# A minibinder on the surface of a cellobiose-specific IIB component

The surface this binder covers is a patch of loops and helices, where polar groups lie beside hydrophobic side chains and positive charges. It belongs to the cellobiose-specific IIB component of a phosphotransferase system (PTS) from Clostridiaceae. The binder is a 94-residue miniprotein that meets it with β-strands and adjoining loops.

Target sequence: MVNILLVCNAGMSTSILVEKMKKAAAEKGIEAKIWALSSVEAKKTKEEVDVVLVAPQLKFAAKDIQNSFKDKPLGVIDMRIYGTIDGVGALEQAVNLIK

Starting binder sequence: GPIVVEAKLYKNGIINLMIELFQEKKGGPVTVYVMSADKKLKVPKAKRDEDGLATIKFKTQKEALKYLKKYFPKAYKQIMKQLKKKLLKEILNQ

All structures and binding effects described here come from computational prediction, not from measurements at the bench. Each mutant is made from the best design so far and compared with it.

## The middle strands and the target's Gln57 and Met79

The first mutation is Met35 to Arg, on the binder's third strand, where the methionine rests against the target's Met79. Once arginine is introduced, the predicted interaction weakens, and the starting design stays. The mutant cannot be placed reliably on the target, so its contacts are unknown. A charged side chain is probably a poor substitute in a contact between two hydrophobic methionines.

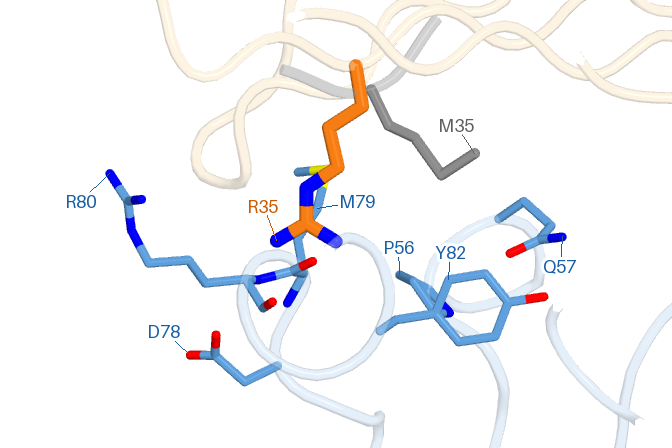
Met35 to Arg, overlaid on the earlier pose near the target's Gln57, Met79 and Arg80, with the old side chain gray, the new one orange and target residues blue. Here and below, any dashes link polar atoms that lie close in one sampled model; the discussion ignores those that don't recur across predictions.

On the binder's second strand, Glu20 to Val replaces a side chain that hydrogen-bonds to the target's Asn9 and Gln57. With valine in place, predicted binding falls, so Glu20 is kept. No dependable arrangement of the complex emerges. Valine is shorter and its side chain cannot accept hydrogen bonds, so the likely cost is the link to those target amides.

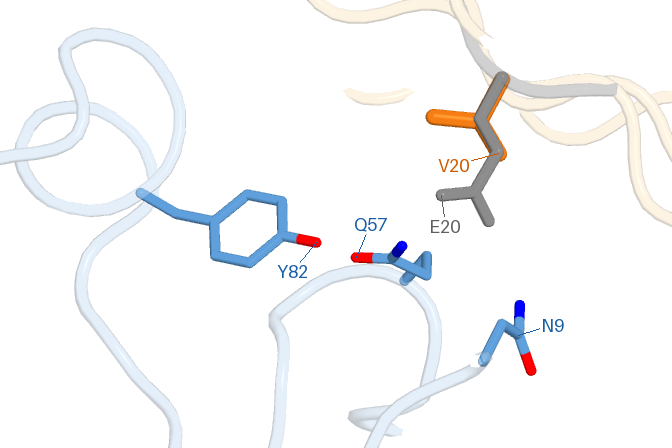
Glu20 to Val, overlaid on the earlier pose beside the target's Asn9, Gln57 and Tyr82.

## The first strand and the loop facing the target's Arg80

The next mutant combines Glu6 to Asp, on the first strand, with Ala37 to Val, in a loop. Glu6 hydrogen-bonds to the side chain and backbone of the target's Ser13, while Ala37 only grazes the target's Arg80. This mutant, modelled in complex with the target, is seemingly a stronger binder, and both mutations are carried forward.

Asp6 keeps the bonds to Ser13, and Val37 now lies against Arg80. Elsewhere, the binder's Ile15 gains contact with the target's Thr84 and Ile85, and the binder's Met18 also reaches Ile85. Arginine has a hydrocarbon stem that could suit valine, but this mutant alone cannot apportion the credit.

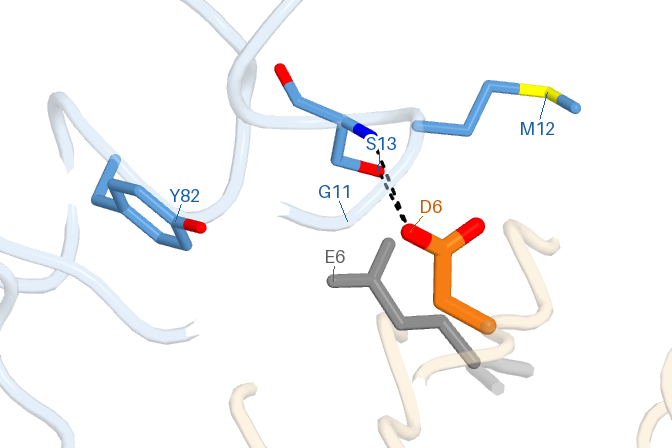
Glu6 to Asp, with the target's Gly11, Met12, Ser13 and Tyr82.

Val4 to Thr alters a first-strand residue that sits against the target's Asn9 and Gly11. The mutation leaves predicted binding essentially unchanged, and Val4 stays. Thr4 preserves those contacts, touches the target's Ala10 and hydrogen-bonds to the backbone of Asn9. Threonine has nearly the shape of valine, and its new bond may only repay the cost of taking a hydroxyl out of water.

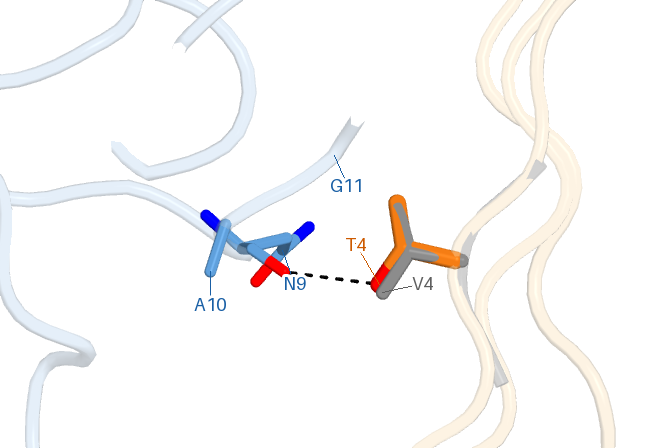
Val4 to Thr, with the target's Asn9, Ala10 and Gly11.

Back in the binder's loop, Val37 to Ser changes the residue lying against the target's Arg80. Under this mutation, interaction with the target is expected to be strongly disfavoured, so Val37 remains. Ser37 makes no lasting contact with the target. The binder's Met18 also parts from the target's Ile85, and the binder's Met35 from the target's Gln57. Nonpolar bulk in this loop appears to help seat the neighbouring strands.

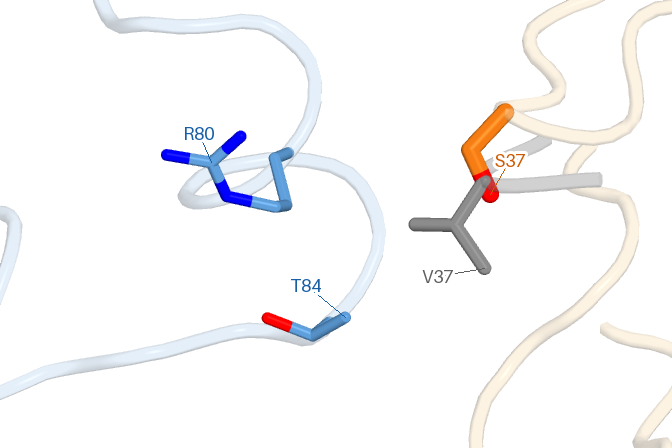
Val37 to Ser, with the target's Arg80 and Thr84.

## The strands around the target's Tyr82 and Gly83

Tyr33 to Phe and Met35 to Phe come together on the third strand. In the best design so far, Tyr33 touches the target's Gln57, and Met35 fits among the target's Gln57, Met79 and Tyr82. Should both mutations be made, recognition of the target is predicted to deteriorate sharply, and neither is adopted. The modelled placement is too uncertain to show contacts. A rigid ring may not fit where methionine bends, or the tyrosine hydroxyl may matter, and the two effects cannot be separated here.

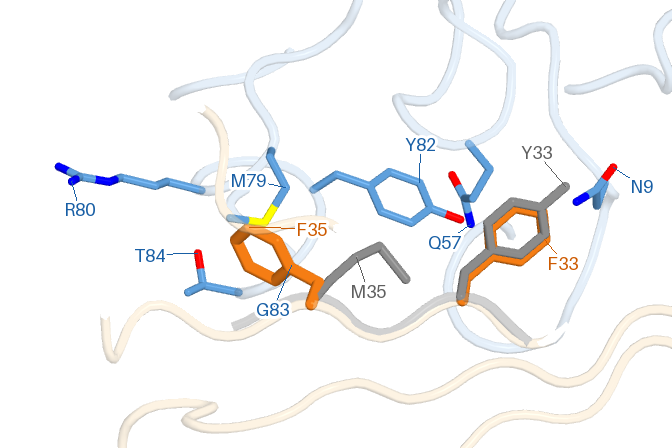
Tyr33 to Phe and Met35 to Phe, overlaid on the earlier pose near the target's Gln57, Met79 and Tyr82.

Met18 to Trp enlarges a second-strand residue that contacts the target's Ser13, Tyr82, Gly83 and Ile85. Once tryptophan is introduced, the computed interaction weakens, and the mutation is set aside. Trp18 retains all those partners except Ile85. The binder's Asp6 loses its bond to the Ser13 backbone, while its Ile15 and Met35 lose the target's Ile85 and Gln57, respectively. Although the binder's Leu53 gains contact with the target's Gln57 and Lys59, the pattern suggests that the large ring nudges the binder out of position.

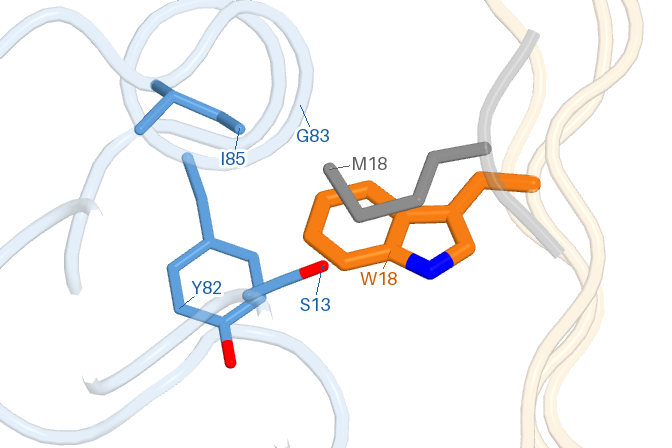
Met18 to Trp, with the target's Ser13, Tyr82, Gly83 and Ile85.

Met18 to His puts a different ring in place of the same methionine, among the same target residues. With histidine in place, predicted binding rises greatly, and this becomes the best design so far. His18 hydrogen-bonds to the target's Ser13 and to the backbone of the target's Gly83, against which it also rests. The binder's Met35 now reaches Gly83 too, although its Asp6 loses the bond to the Ser13 backbone. Histidine's compact ring can both donate and accept hydrogen bonds, which probably lets it bridge two target segments that methionine could only touch.

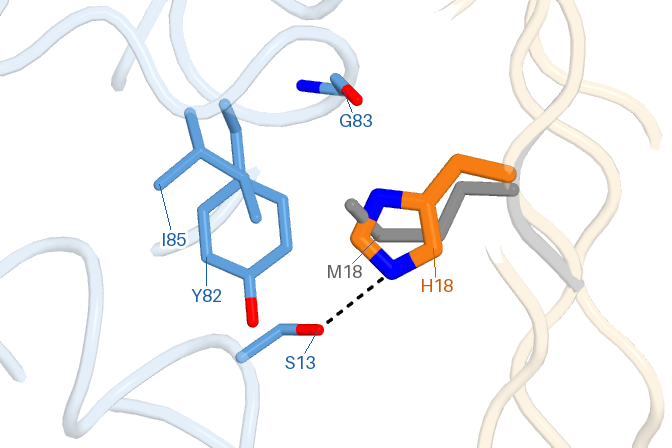
Met18 to His, with the target's Ser13, Tyr82, Gly83 and Ile85.

His18 to Tyr is paired with Phe22 to Tyr, changing both that bridging residue and a second-strand ring that leans on the target's Asn9. The double mutant, modelled with the target, is seemingly a much weaker binder and is dropped. Tyr22 still meets Asn9, while Tyr18 touches the target's Ser13, Tyr82 and Gly83 without hydrogen-bonding to them. Loss of the histidine bridge is a plausible cause, though the added hydroxyl at position 22 could contribute.

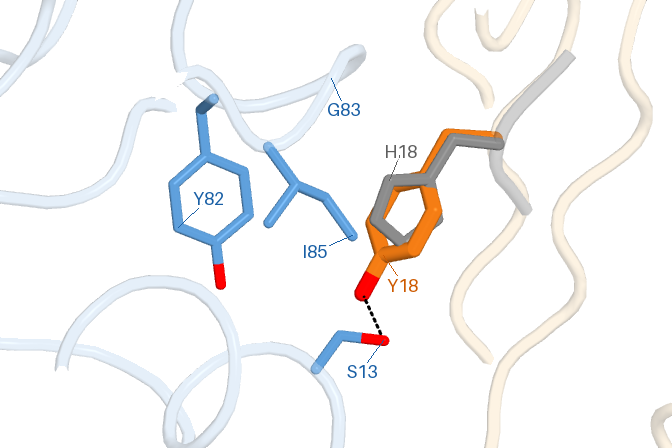
His18 to Tyr, with the target's Ser13, Tyr82, Gly83 and Ile85.

## The target's loops at Asn9 and Lys59

Val4 to Ser returns to the first-strand residue that contacts the target's Asn9 and Gly11. The mutation greatly weakens predicted binding, and Val4 is retained. Ser4 touches the target's Ala10 instead and bonds to its backbone, while the binder's Lys8 loses a hydrogen bond to the target's Ser13. Since threonine is tolerated here, the hydroxyl is unlikely to be the problem. What serine lacks is the branched shape shared by valine and threonine, which seems to fill the space against this loop.

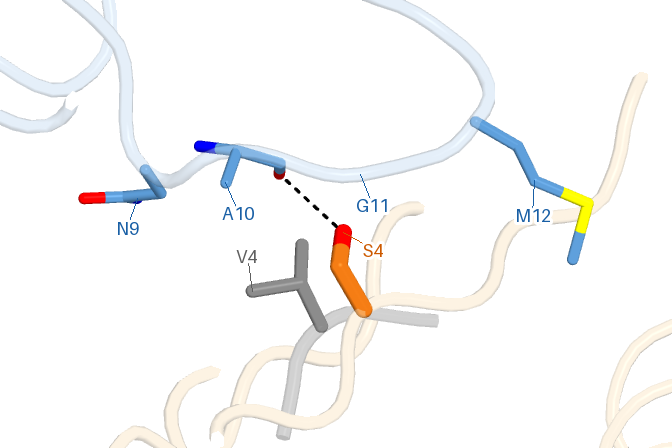
Val4 to Ser, with the target's Asn9, Ala10, Gly11 and Met12.

Phe22 to Tyr and Met35 to Phe are now combined. Phe22 lies against the target's Asn9, and Met35 against the target's Gln57, Met79, Tyr82 and Gly83. Under these mutations, the interaction is predicted to be heavily disfavoured, and neither is kept. The complex has no trustworthy geometry to inspect. Both mutants containing Phe35 share that problem, which casts suspicion on a ring at this position, but Phe35 is never tested alone.

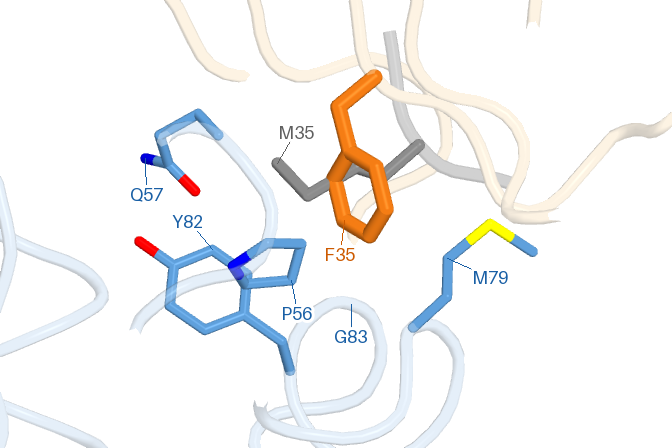
Met35 to Phe, with the target's Pro56, Gln57, Met79, Tyr82 and Gly83.

Asp51 to Phe replaces a binder loop residue that, like the nearby Asp49, forms a salt bridge with the target's Lys59. Should this mutation be made, recognition is expected to deteriorate severely, so Asp51 stays. The prediction does not settle on a credible placement. Phenylalanine removes a negative charge beside the lysine and adds a bulky hydrophobic ring, and either change could be responsible.

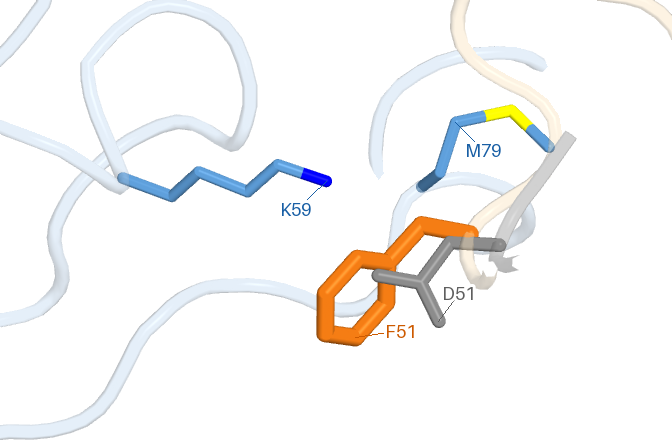
Asp51 to Phe, overlaid on the earlier pose near the target's Lys59 and Met79.

## The first strand beside the target's Met12 and Ser13

Lys8 to Ile changes a first-strand residue that hydrogen-bonds to the target's Ser13 and touches the target's Ile85. Once isoleucine is introduced, the modelled interaction strengthens, making this the best design so far. Ile8 keeps the Ile85 contact and gives up the hydrogen bond. Meanwhile, the binder's Asp6 regains its bond to the Ser13 backbone, and its His18 gains contact with the target's Tyr82. Isoleucine favours β-strands and suits a hydrophobic neighbour, so it may help the nearby polar residues settle into place.

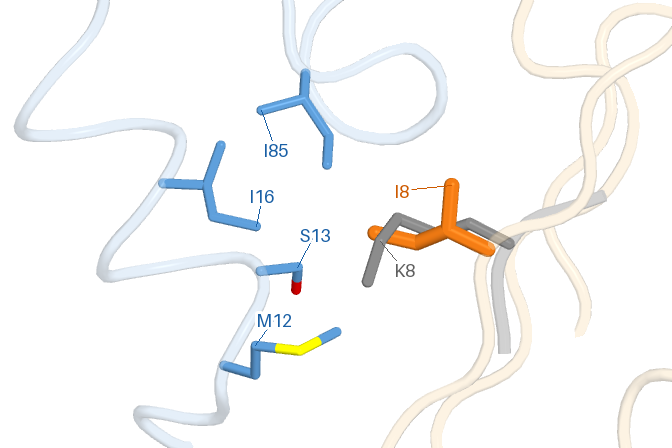
Lys8 to Ile, with the target's Met12, Ser13, Ile16 and Ile85.

Asp6 to Glu restores the starting residue at this binder position. Asp6 touches the target's Met12 and hydrogen-bonds to the target backbone at Met12 and Ser13, as well as to the Ser13 side chain. With glutamate in place, computed binding stays about level, and Asp6 is kept.

Glu6 makes the same hydrogen bonds and rests against the target's Gly11 and Ser13. The binder's Ile8 loses the target's Ile85, and its His18 loses both the Ser13 bond and contact with the target's Tyr82. The contacts do not explain why these losses cost so little. Either acid seems to serve, which hints that Val37 supplied the earlier gain when positions 6 and 37 changed together.

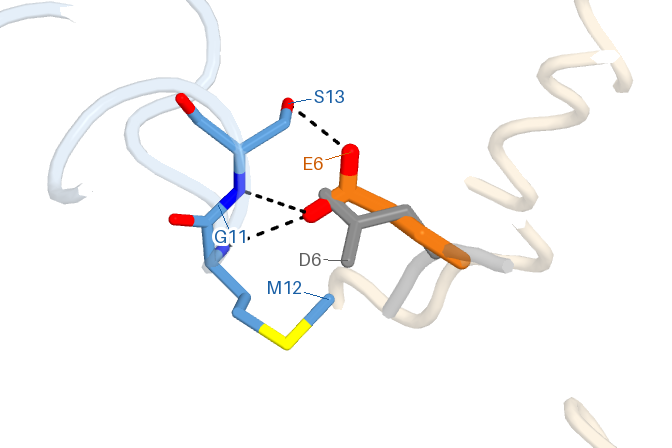
Asp6 to Glu, with the target's Gly11, Met12 and Ser13.

Asp6 to Met exchanges that same acid, bonded to the target's Met12 and Ser13, for a nonpolar side chain. In the modelled complex, this mutant appears to be a weaker binder, and Asp6 again stays. Met6 touches both residues but hydrogen-bonds to neither. The binder's Glu20 also loses its bond to the target's Asn9, and the binder's Met35 parts from the target's Gln57. Backbone NH groups at the start of a helix are good partners for a carboxylate, which would explain why both acids fare better than methionine.

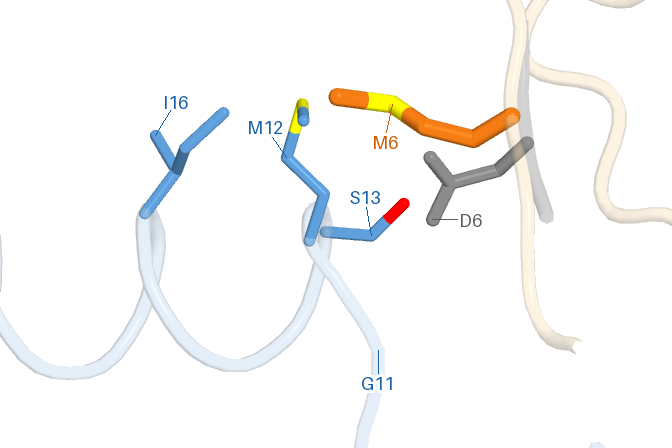
Asp6 to Met, with the target's Gly11, Met12, Ser13 and Ile16.

## Along the target from Met79 to Ile85

Leu53 to Thr lies on the binder's fourth strand, where leucine only brushes the target's Pro56, Lys59 and Met79. The mutation weakens predicted binding, and Leu53 is retained. Thr53 has similarly faint contact with Lys59 and Met79, and the binder's Asp51 now touches Met79. Farther away, the binder's His18 and Met35 lose the target's Ile85 and Gly83, respectively. The direct contacts explain little, but leucine may support the packing around it.

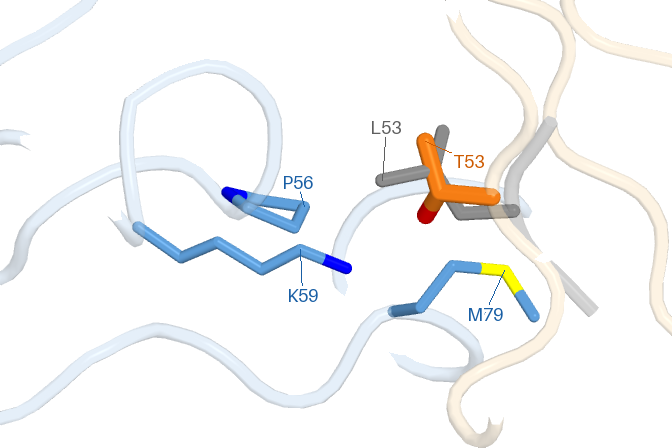
Leu53 to Thr, with the target's Pro56, Lys59 and Met79.

His18 to Met restores the starting residue where histidine bonds to the target's Ser13 and Gly83 and contacts its Tyr82 and Ile85. Under this mutation, the interaction is expected to be disfavoured, so His18 stays. Met18 touches Tyr82, Gly83 and Ile85 but forms no hydrogen bonds. Other contacts shift: the binder's Ile8 moves from Ile85 to Ser13, its Met35 leaves Gly83, and its Glu20 and Val37 gain packing against the target's Asn9 and Thr84, respectively. The result supports the inference that histidine's hydrogen bonds add something that packing alone does not.

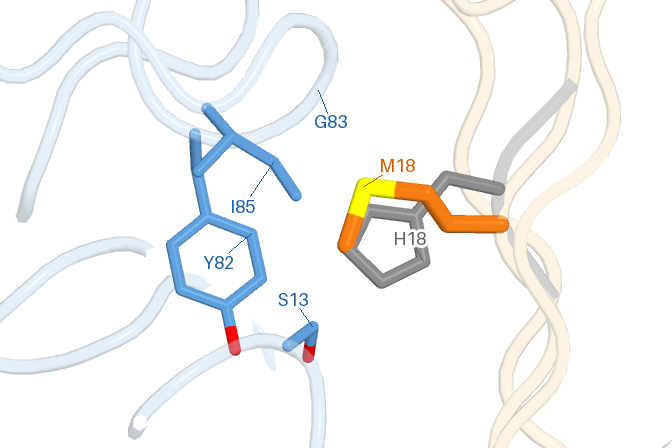
His18 to Met, with the target's Ser13, Tyr82, Gly83 and Ile85.

## The interface as a whole

The best design overall carries Glu6 to Asp, Lys8 to Ile, Met18 to His and Ala37 to Val. It is predicted to bind far better than the starting design, and its interface is modelled with confidence.

Final binder sequence: GPIVVDAILYKNGIINLHIELFQEKKGGPVTVYVMSVDKKLKVPKAKRDEDGLATIKFKTQKEALKYLKKYFPKAYKQIMKQLKKKLLKEILNQ

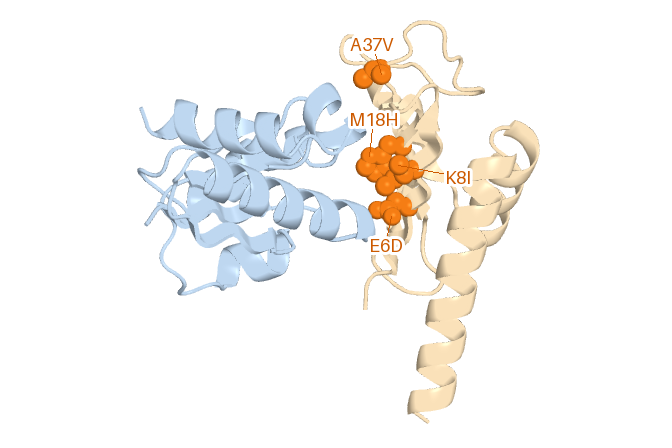
The whole final complex, with the target pale blue, the binder pale orange and the side chains that differ from the start shown as orange spheres.

The predictions favour a binder that meets the target's polar groups with well-placed partners. That means an acid of either length at position 6 for the target's Met12 and Ser13, histidine at 18 to bridge the target's Ser13 and Gly83, and glutamate at 20 for its Asn9 and Gln57. They also favour an acidic loop near the target's Lys59, including Asp51, although only the binder's Asp49 holds a salt bridge in the final model.

Around these, the favoured side chains are mostly nonpolar and moderate in size: valine or the similarly shaped threonine at 4, isoleucine at 8, methionine at 35, valine at 37 and leucine at 53. The binder's Ile15, Phe22 and Tyr33 add packing, though none is tested alone. The predictions argue against serine at 4 or 37, tryptophan at 18, arginine at 35 and hydrophobic replacements for the acids at 6, 20 and 51. Tyrosine at 18 and phenylalanine at 35 are also suspect, on the weaker evidence of double mutants.